# Fitting a helical minibinder to a transposase domain

How does a small protein hold on to a surface that is partly oily and partly charged? Nonpolar side chains favor being covered, while charged ones give up their water reluctantly unless a partner replaces it. Our target, a transposase IS204/IS1001/IS1096/IS1165 DDE domain-containing protein from Cyanophyceae, presents both kinds side by side.

Here is the target: MSGLRRLGIDEIALRKGHKDFAVVLSDLDTHRLIGMAPARTHAAIEAVLNTWGAEVLSNIEEVSMDLSGNYRGLVHRLMPQAEIVADRFHVMSLVNQELNQARNALRRTPEALAEGVTPEAAKAALKSSKYALLKPEAHLTKTQQDKLVEVKAVSPKLALMHQTKEAFRTLFEAQSWAQALPGFLGWMGTAQSLYPEAVATMKRWFGEILQYFEHRTTSGVVEGINTRLKLIKRSGYGFTNFERFRLRCLICWHFSPAAA

And here is our starting minibinder, 85 residues long: NEHRRRRIRRRKRKLAYVEEIQAQLQRNKEIVKGEIAEVRARGGEKTAEGKMAQAERSSLDEVYDLFKDSMADMRAKIKADEDAL

A model of the two together, with the target as the first chain:
């Protein structure tokens, strides 16, 4: 623990529907699961962090987290020297979620359609269109590319929203904090009308989003941990005691035959 | 203390860059303030021109304020590290 510099704080749903959560604590340099809390409360997370001791906490330089939890106050209190990073994958998901919400709204109530497009034609075009709109355009299958063309032909709004989402993805190619800053300001200004909720969230987390570009800290390894924890949860069908689940996860991850 | 000094320098460079951006924004705000005063002198506050000038000022204020909390945090962390040396 004395070598811990970059901490990941993330959540895993214990049941489908996102009603019960555990908090996953990970070392982003060693790719290890190093703690779990039974709830998203500051008290539950603080109890785990305090078991590591003040010296360990004082050495943490960055904390990566998603945007759905309000852990910034906890980090400022317990690790005041640490920089907070909004994880880039969760930042990108803000834009994708709002694009999908616009897609769903148009599926239910077609409006502002291209000239001559009937509501029936628009609904047909939007059927099975989720991944055509949300995946990086370079990663689309031929079928998804054709679907994207079809969606753009029926909805000028979704076409513009898709173009704006792809431009957002390119912002993460910036090589420094100073290079990223004008790109994010420009994008947020032009995207305000299309992505008002994502832009509002980005304003609240602006410093933390840009902190990514100092060291490119990401919780991509945490996504692998969370996937494995979901497999452990499914394999242990009927886990009703958090401590038994926590110990199983720590044993499986800590003693896993990784590339060590 | 080697890592404290490196951390101080990193935060000071970042703070200086943001302060330069805010200085540019403040100069732009003074220009817009003059435009608003001119429109007001003509009684044009409620015209499209007057409303656009107010919207421009609001945008500059918003961008200026985006850094407020992170700058305060950087200054506090710099001071804490300097005091620990």
């Amino acid at each position: 623990m004395s070598g811990l510099r970059r901490l990941g704080i993330d959540e895993i749903a214990l049941r489908k529907g996102h009603k019960d959560f555990a908090v996953v604590l990970s070392d982003l340099d060693t790719h290890r699961l190093i703690g779990m809390a039974p709830a998203r409360t500051h008290a539950a997370i603080e109890a785990v962090l305090n078991t590591w001791g003040a010296e360990v906490l004082s050495n943490i330089e960055e904390v990566s987290m998603d945007l759905s939890g309000n852990y910034r106050g906890l980090v400022h209190r317990l690790m005041p020297q640490a920089e907070i990073v909004a994880d880039r994958f969760h930042v990108m998901s803000l834009v994708n979620q709002e694009l999908n919400q616009a897609r769903n709204a148009l599926r239910r109530t077609p409006e502002a359609l291209a000239e001559g497009v009937t509501p029936e034609a628009a609904k047909a075009a939007l059927k099975s269109s989720k991944y055509a709109l949300l995946k990086p355009e370079a990663h689309l299958t031929k079928t998804q590319q054709d679907k994207l063309v079809e969606v753009k032909a029926v909805s000028p709004k979704l076409a513009l929203m898709h173009q704006t989402k792809e431009a957002f993805r390119t912002l993460f190619e910036a090589q420094s904090w100073a290079q990223a800053l004008p790109g994010f300001l420009g994008w947020m200004g032009t995207a305000q009308s299309l992505y008002p909720e994502a832009v509002a969230t980005m304003k609240r987390w602006f410093g933390e989003i840009l902190q990514y570009f100092e060291h490119r800290t990401t919780s991509g390894v945490v996504e692998g941990i969370n996937t494995r924890l979901k497999l452990i949860k499914r394999s242990g069908y009927g886990f009703t005691n958090f401590e038994r689940f926590r110990l199983r996860c720590l044993i499986c991850w800590h003693f896993s035959p990784a590339a060590a | 203390n080697e890592h404290r000094r490196r951390r101080i320098r990193r935060r000071k460079r970042k703070l200086a860059y943001v302060e330069e951006i805010q200085a540019q924004l403040q100069r732009n705000k003074e220009i817009v303030k003059g435009e608003i005063a001119e429109v007001r002198a003509r009684g044009g506050e409620k015209t499209a021109e007057g409303k656009m000038a107010q919207a421009e000022r609001s945008s500059l204020d918003e961008v200026y304020d985006l850094f407020k909390d992170s700058m305060a945090d950087m200054r506090a962390k710099i001071k804490a590290d300097e005091d620990a040396l």

All the structures and effects on binding that we discuss come from calculation rather than experiment. Each mutant is made from, and compared with, the best design so far, which we call the parent.

## Side chains along both helices

We begin in binder helix 2 with Leu66 to Phe. The leucine rests against the target's Lys203 and Phe206. This mutant is predicted to bind worse, so we keep the parent. The mutant cannot be placed reliably on the target, and we can only guess that a rigid ring is too bulky for the leucine's space.

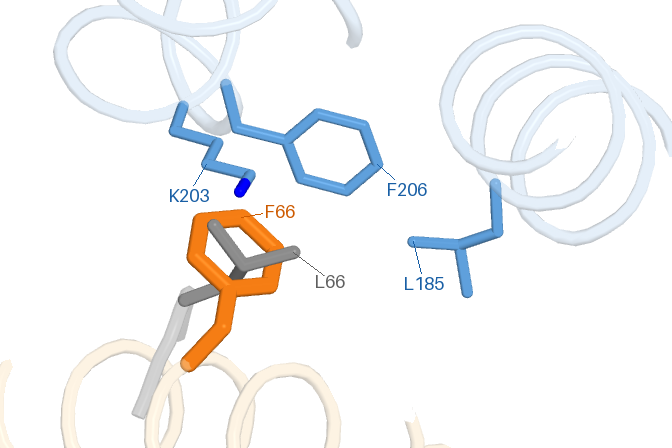
Binder Leu66 to Phe, with the old side chain gray, the new one orange, and target Leu185, Lys203 and Phe206 blue. In every panel, a dashed line is a polar contact in that particular model; the text goes by what most predictions agree on, which may be fewer bonds.

Over in helix 1, consider Lys14 to Thr. The lysine lies against the target's Trp177, forms a salt bridge with its Glu214 and hydrogen-bonds to its Gln211. The edit is predicted to be harmful, and we drop it. No trustworthy arrangement emerges, but threonine may be too short to bring a polar group to that glutamate.

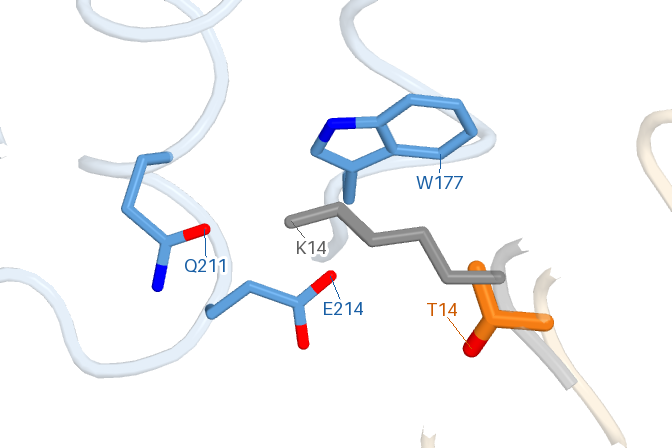
Binder Lys14 to Thr, overlaid on the parent's pose, with target Trp177, Gln211 and Glu214.

What about Ala53 to Leu? This helix 2 alanine has no lasting contact with the target. The mutant ranks about level with the parent, which stays. Leucine finds no steady partner either, so the position probably lies outside the interface.

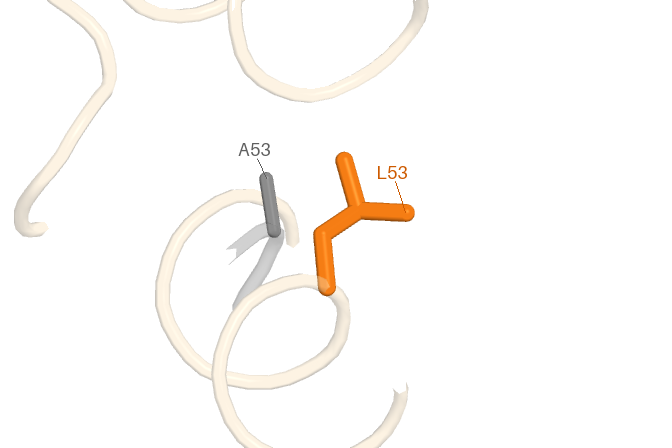
Binder Ala53 to Leu, with no target residue near enough to draw.

Tyr17 to His changes a helix 1 ring that covers target Trp177, Ala178 and Leu181. The mutant ranks lower, and tyrosine remains. Where histidine would sit is uncertain, though a smaller, more polar ring plausibly covers this nonpolar patch less well.

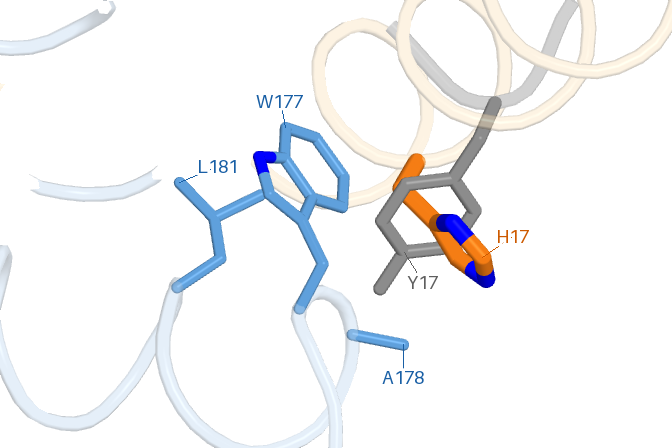
Binder Tyr17 to His, beside target Trp177, Ala178 and Leu181.

On the same helix, take Arg11 to Trp. The arginine pairs with target Glu83 and donates a hydrogen bond to the backbone of target Gln81. Predicted binding worsens, so we keep arginine. We have no dependable structure to inspect, but tryptophan carries no charge, and losing the salt bridge is a likely cost.

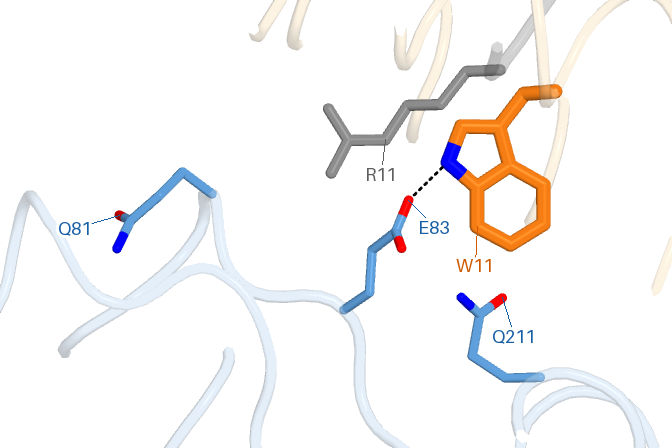
Binder Arg11 to Trp, with target Gln81, Glu83 and Gln211.

## Helix 2 beside target Leu181 and Phe206

Now comes Phe67 to Asn, where the binder's ring leans on target Leu181 and Phe206. This mutant is predicted to bind far better and becomes the parent.

The asparagine itself only grazes target Leu185, but the whole binder shifts. Its Leu66 now reaches target Met188, and its Ser70 meets target Phe206. Binder Asp73 also escapes the like charge of target Glu83. In exchange, hydrogen bonds disappear from binder Lys14 to target Gln211 and from binder Lys77 to the backbone of target Ala82. Perhaps the large ring props the helix away from a better fit. Even a sensible-looking hydrophobic contact may come at its neighbors' expense.

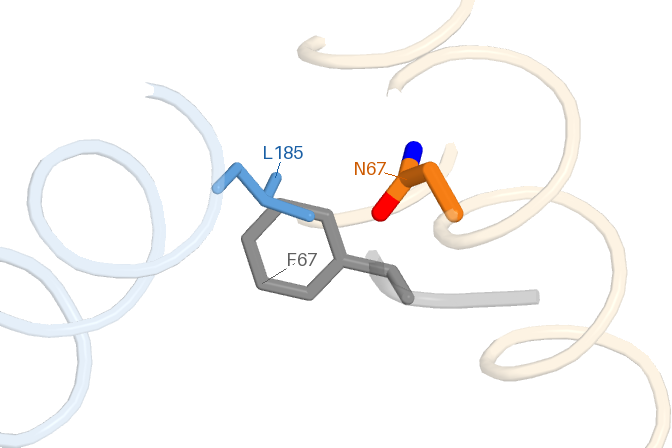
Binder Phe67 to Asn near target Leu185, with the old binder superimposed on the new pose.

## The basic residues of helix 1

With Asn67 in place, we try Lys14 to Val. In this parent the lysine still touches target Trp177 and pairs with target Glu214. The edit is predicted to be very harmful and is discarded. The mutant's placement is unresolved, but valine offers the glutamate no polar partner, which could explain the loss.

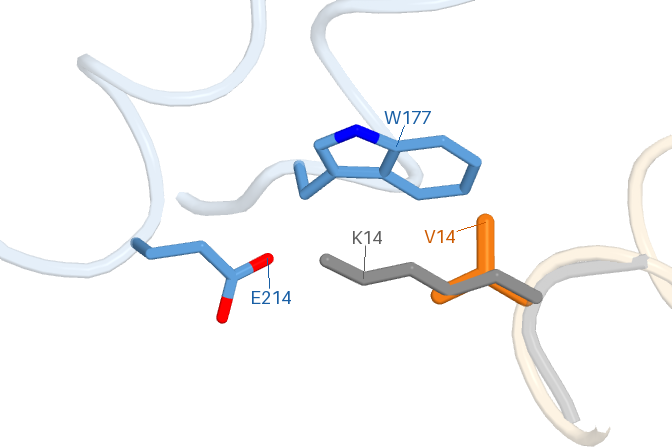
Binder Lys14 to Val, laid over the parent's pose, with target Trp177 and Glu214.

Nearer the binder's amino terminus is Arg7 to Tyr. The arginine lies along target Gln81 and hydrogen-bonds to its backbone. This mutant ranks lower, leaving the parent unchanged. Tyrosine makes only glancing contact with that glutamine, presumably because a stiff ring cannot follow the target's loop as flexible arginine does.

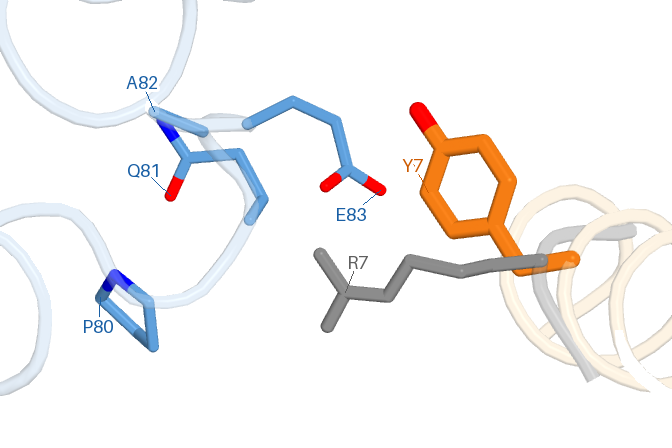
Binder Arg7 to Tyr, alongside target Pro80, Gln81, Ala82 and Glu83.

Lys14 to Phe puts an aromatic ring where the binder's lysine meets target Trp177 and Glu214. The mutant is predicted to bind far worse, so lysine stays. No convincing complex results. A ring might suit the tryptophan, but like valine it probably leaves the glutamate unsatisfied.

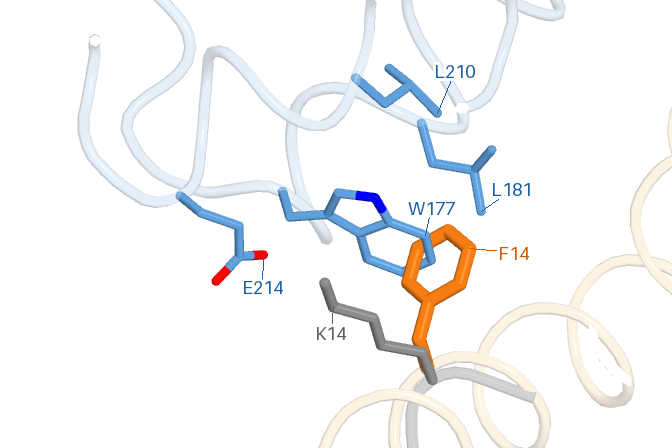
Binder Lys14 to Phe, overlaid on the parent's pose, with target Trp177, Leu181, Leu210 and Glu214.

## Helix 2 near target Leu185 and Lys203

Turn to Glu62 to Phe. The binder's glutamate forms a salt bridge with target Lys203. The mutant ranks far higher, and we carry it forward. The new ring settles against target Met188, Gly189, Gln192, Val199 and Lys203. Remember that lysine and glutamine have hydrocarbon stems, and that glycine leaves room on a helix surface. Covering this patch is probably worth more than a salt bridge that must compete with water.

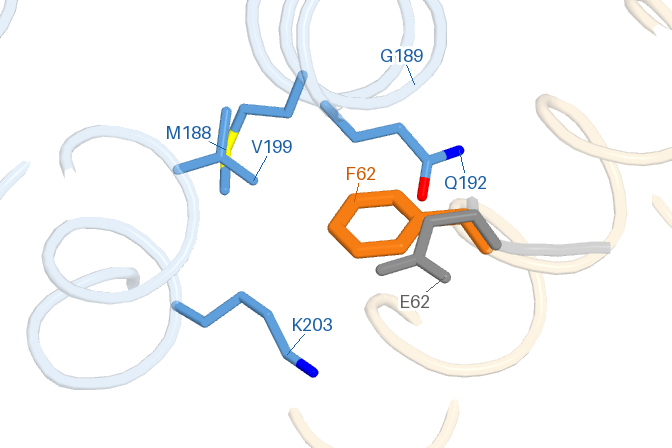
Binder Glu62 to Phe, among target Met188, Gly189, Gln192, Val199 and Lys203.

Phe62 to Ser then exchanges that ring, spread across the same patch, for a small hydroxyl-bearing side chain. This edit is predicted to be harmful, and we retain phenylalanine. Serine hydrogen-bonds to target Gln192, but the ring's packing is gone, and binder Ser59 loses touch with target Gly189. The hydrogen bond apparently cannot repay the lost coverage.

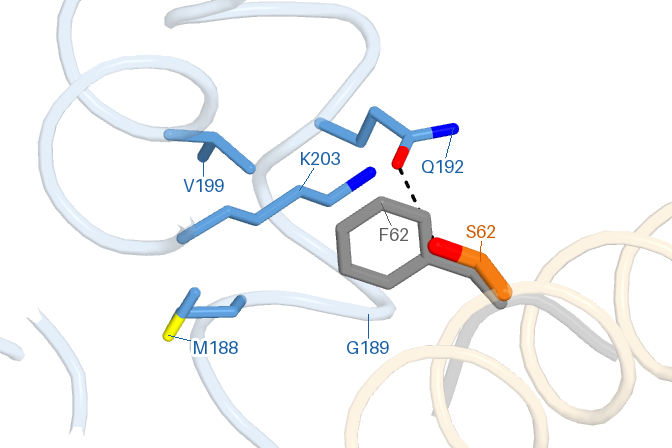
Binder Phe62 to Ser, with target Met188, Gly189, Gln192, Val199 and Lys203.

Next door, Val63 to Gln replaces a side chain that sits on target Leu185. The edit is predicted to be helpful, giving us a new parent. Glutamine keeps that contact and extends to target Gly186. Elsewhere, binder Ser58 gains a hydrogen bond to target Gln192, while binder Ile21 parts from target Leu181. The longer side chain may seat this stretch of helix better.

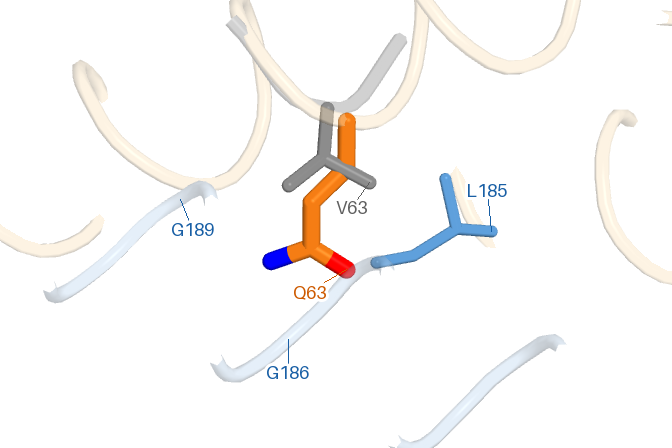
Binder Val63 to Gln, beside target Leu185, Gly186 and Gly189.

## Helix 1 around target Trp177

Consider Lys14 to Asn. The parent's lysine touches target Trp177 and Glu214, forming a salt bridge with the latter. The edit is predicted to be harmless, though with no clear gain we keep the parent. Asparagine stays against the tryptophan and hydrogen-bonds to the glutamate. Binder Arg10 takes up a salt bridge with that glutamate, and binder Met74 meets the tryptophan as binder Tyr17 leaves it. Binder Arg7 loses its hydrogen bond to the backbone of target Pro80. So position 14 seems able to do without a charge, provided target Glu214 still finds polar partners.

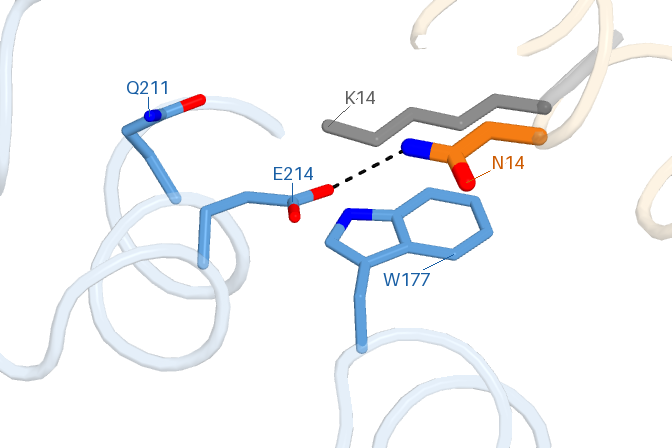
Binder Lys14 to Asn, with target Trp177, Gln211 and Glu214.

A helical turn away, Val18 to Ile enlarges a binder side chain that also rests on target Trp177. The ranking is essentially unchanged, and valine stays. Isoleucine touches the same tryptophan, suggesting that the extra carbon adds little. Binder Arg7 loses contact with target Glu83, and binder Ser58 its hydrogen bond to target Gln192, without evident cost.

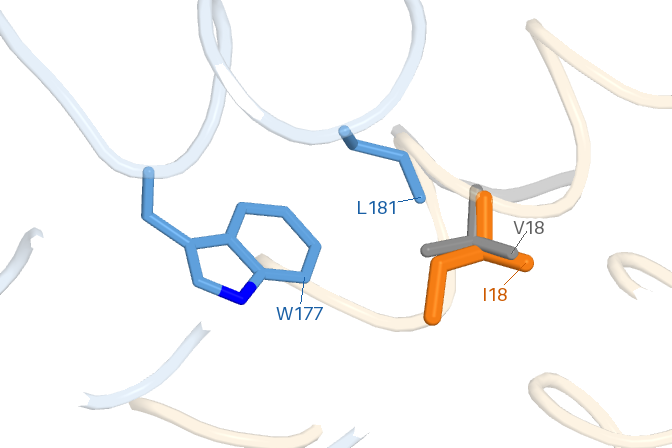
Binder Val18 to Ile, next to target Trp177 and Leu181.

## The interface as a whole

The best design carries Phe67 to Asn, Glu62 to Phe and Val63 to Gln. It is predicted to bind far better than the start, with a confidently modelled interface.

Here is its sequence: NEHRRRRIRRRKRKLAYVEEIQAQLQRNKEIVKGEIAEVRARGGEKTAEGKMAQAERSSLDFQYDLNKDSMADMRAKIKADEDAL

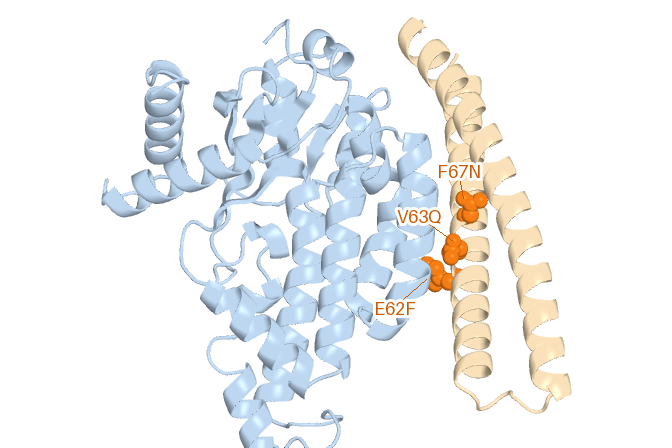
The whole final complex, with the target pale blue, the binder pale orange, and side chains that differ from the start as orange spheres.

So what does this target want? On binder helix 2, the predictions favor phenylalanine at 62 over glutamate or serine, glutamine at 63 across target Leu185 and Gly186, and leucine at 66 against target Phe206. They favor compact asparagine at 67 and argue against phenylalanine at either 66 or 67.

On binder helix 1, they favor arginines at 7 and 11, facing the target's Gln81 backbone and Glu83, over the aromatic replacements tried. Around target Trp177, they prefer tyrosine to histidine at 17 and accept valine or isoleucine at 18. At 14, they count against threonine, valine and phenylalanine, and favor a side chain such as lysine or asparagine that can lie on the tryptophan while offering a polar tip to target Glu214.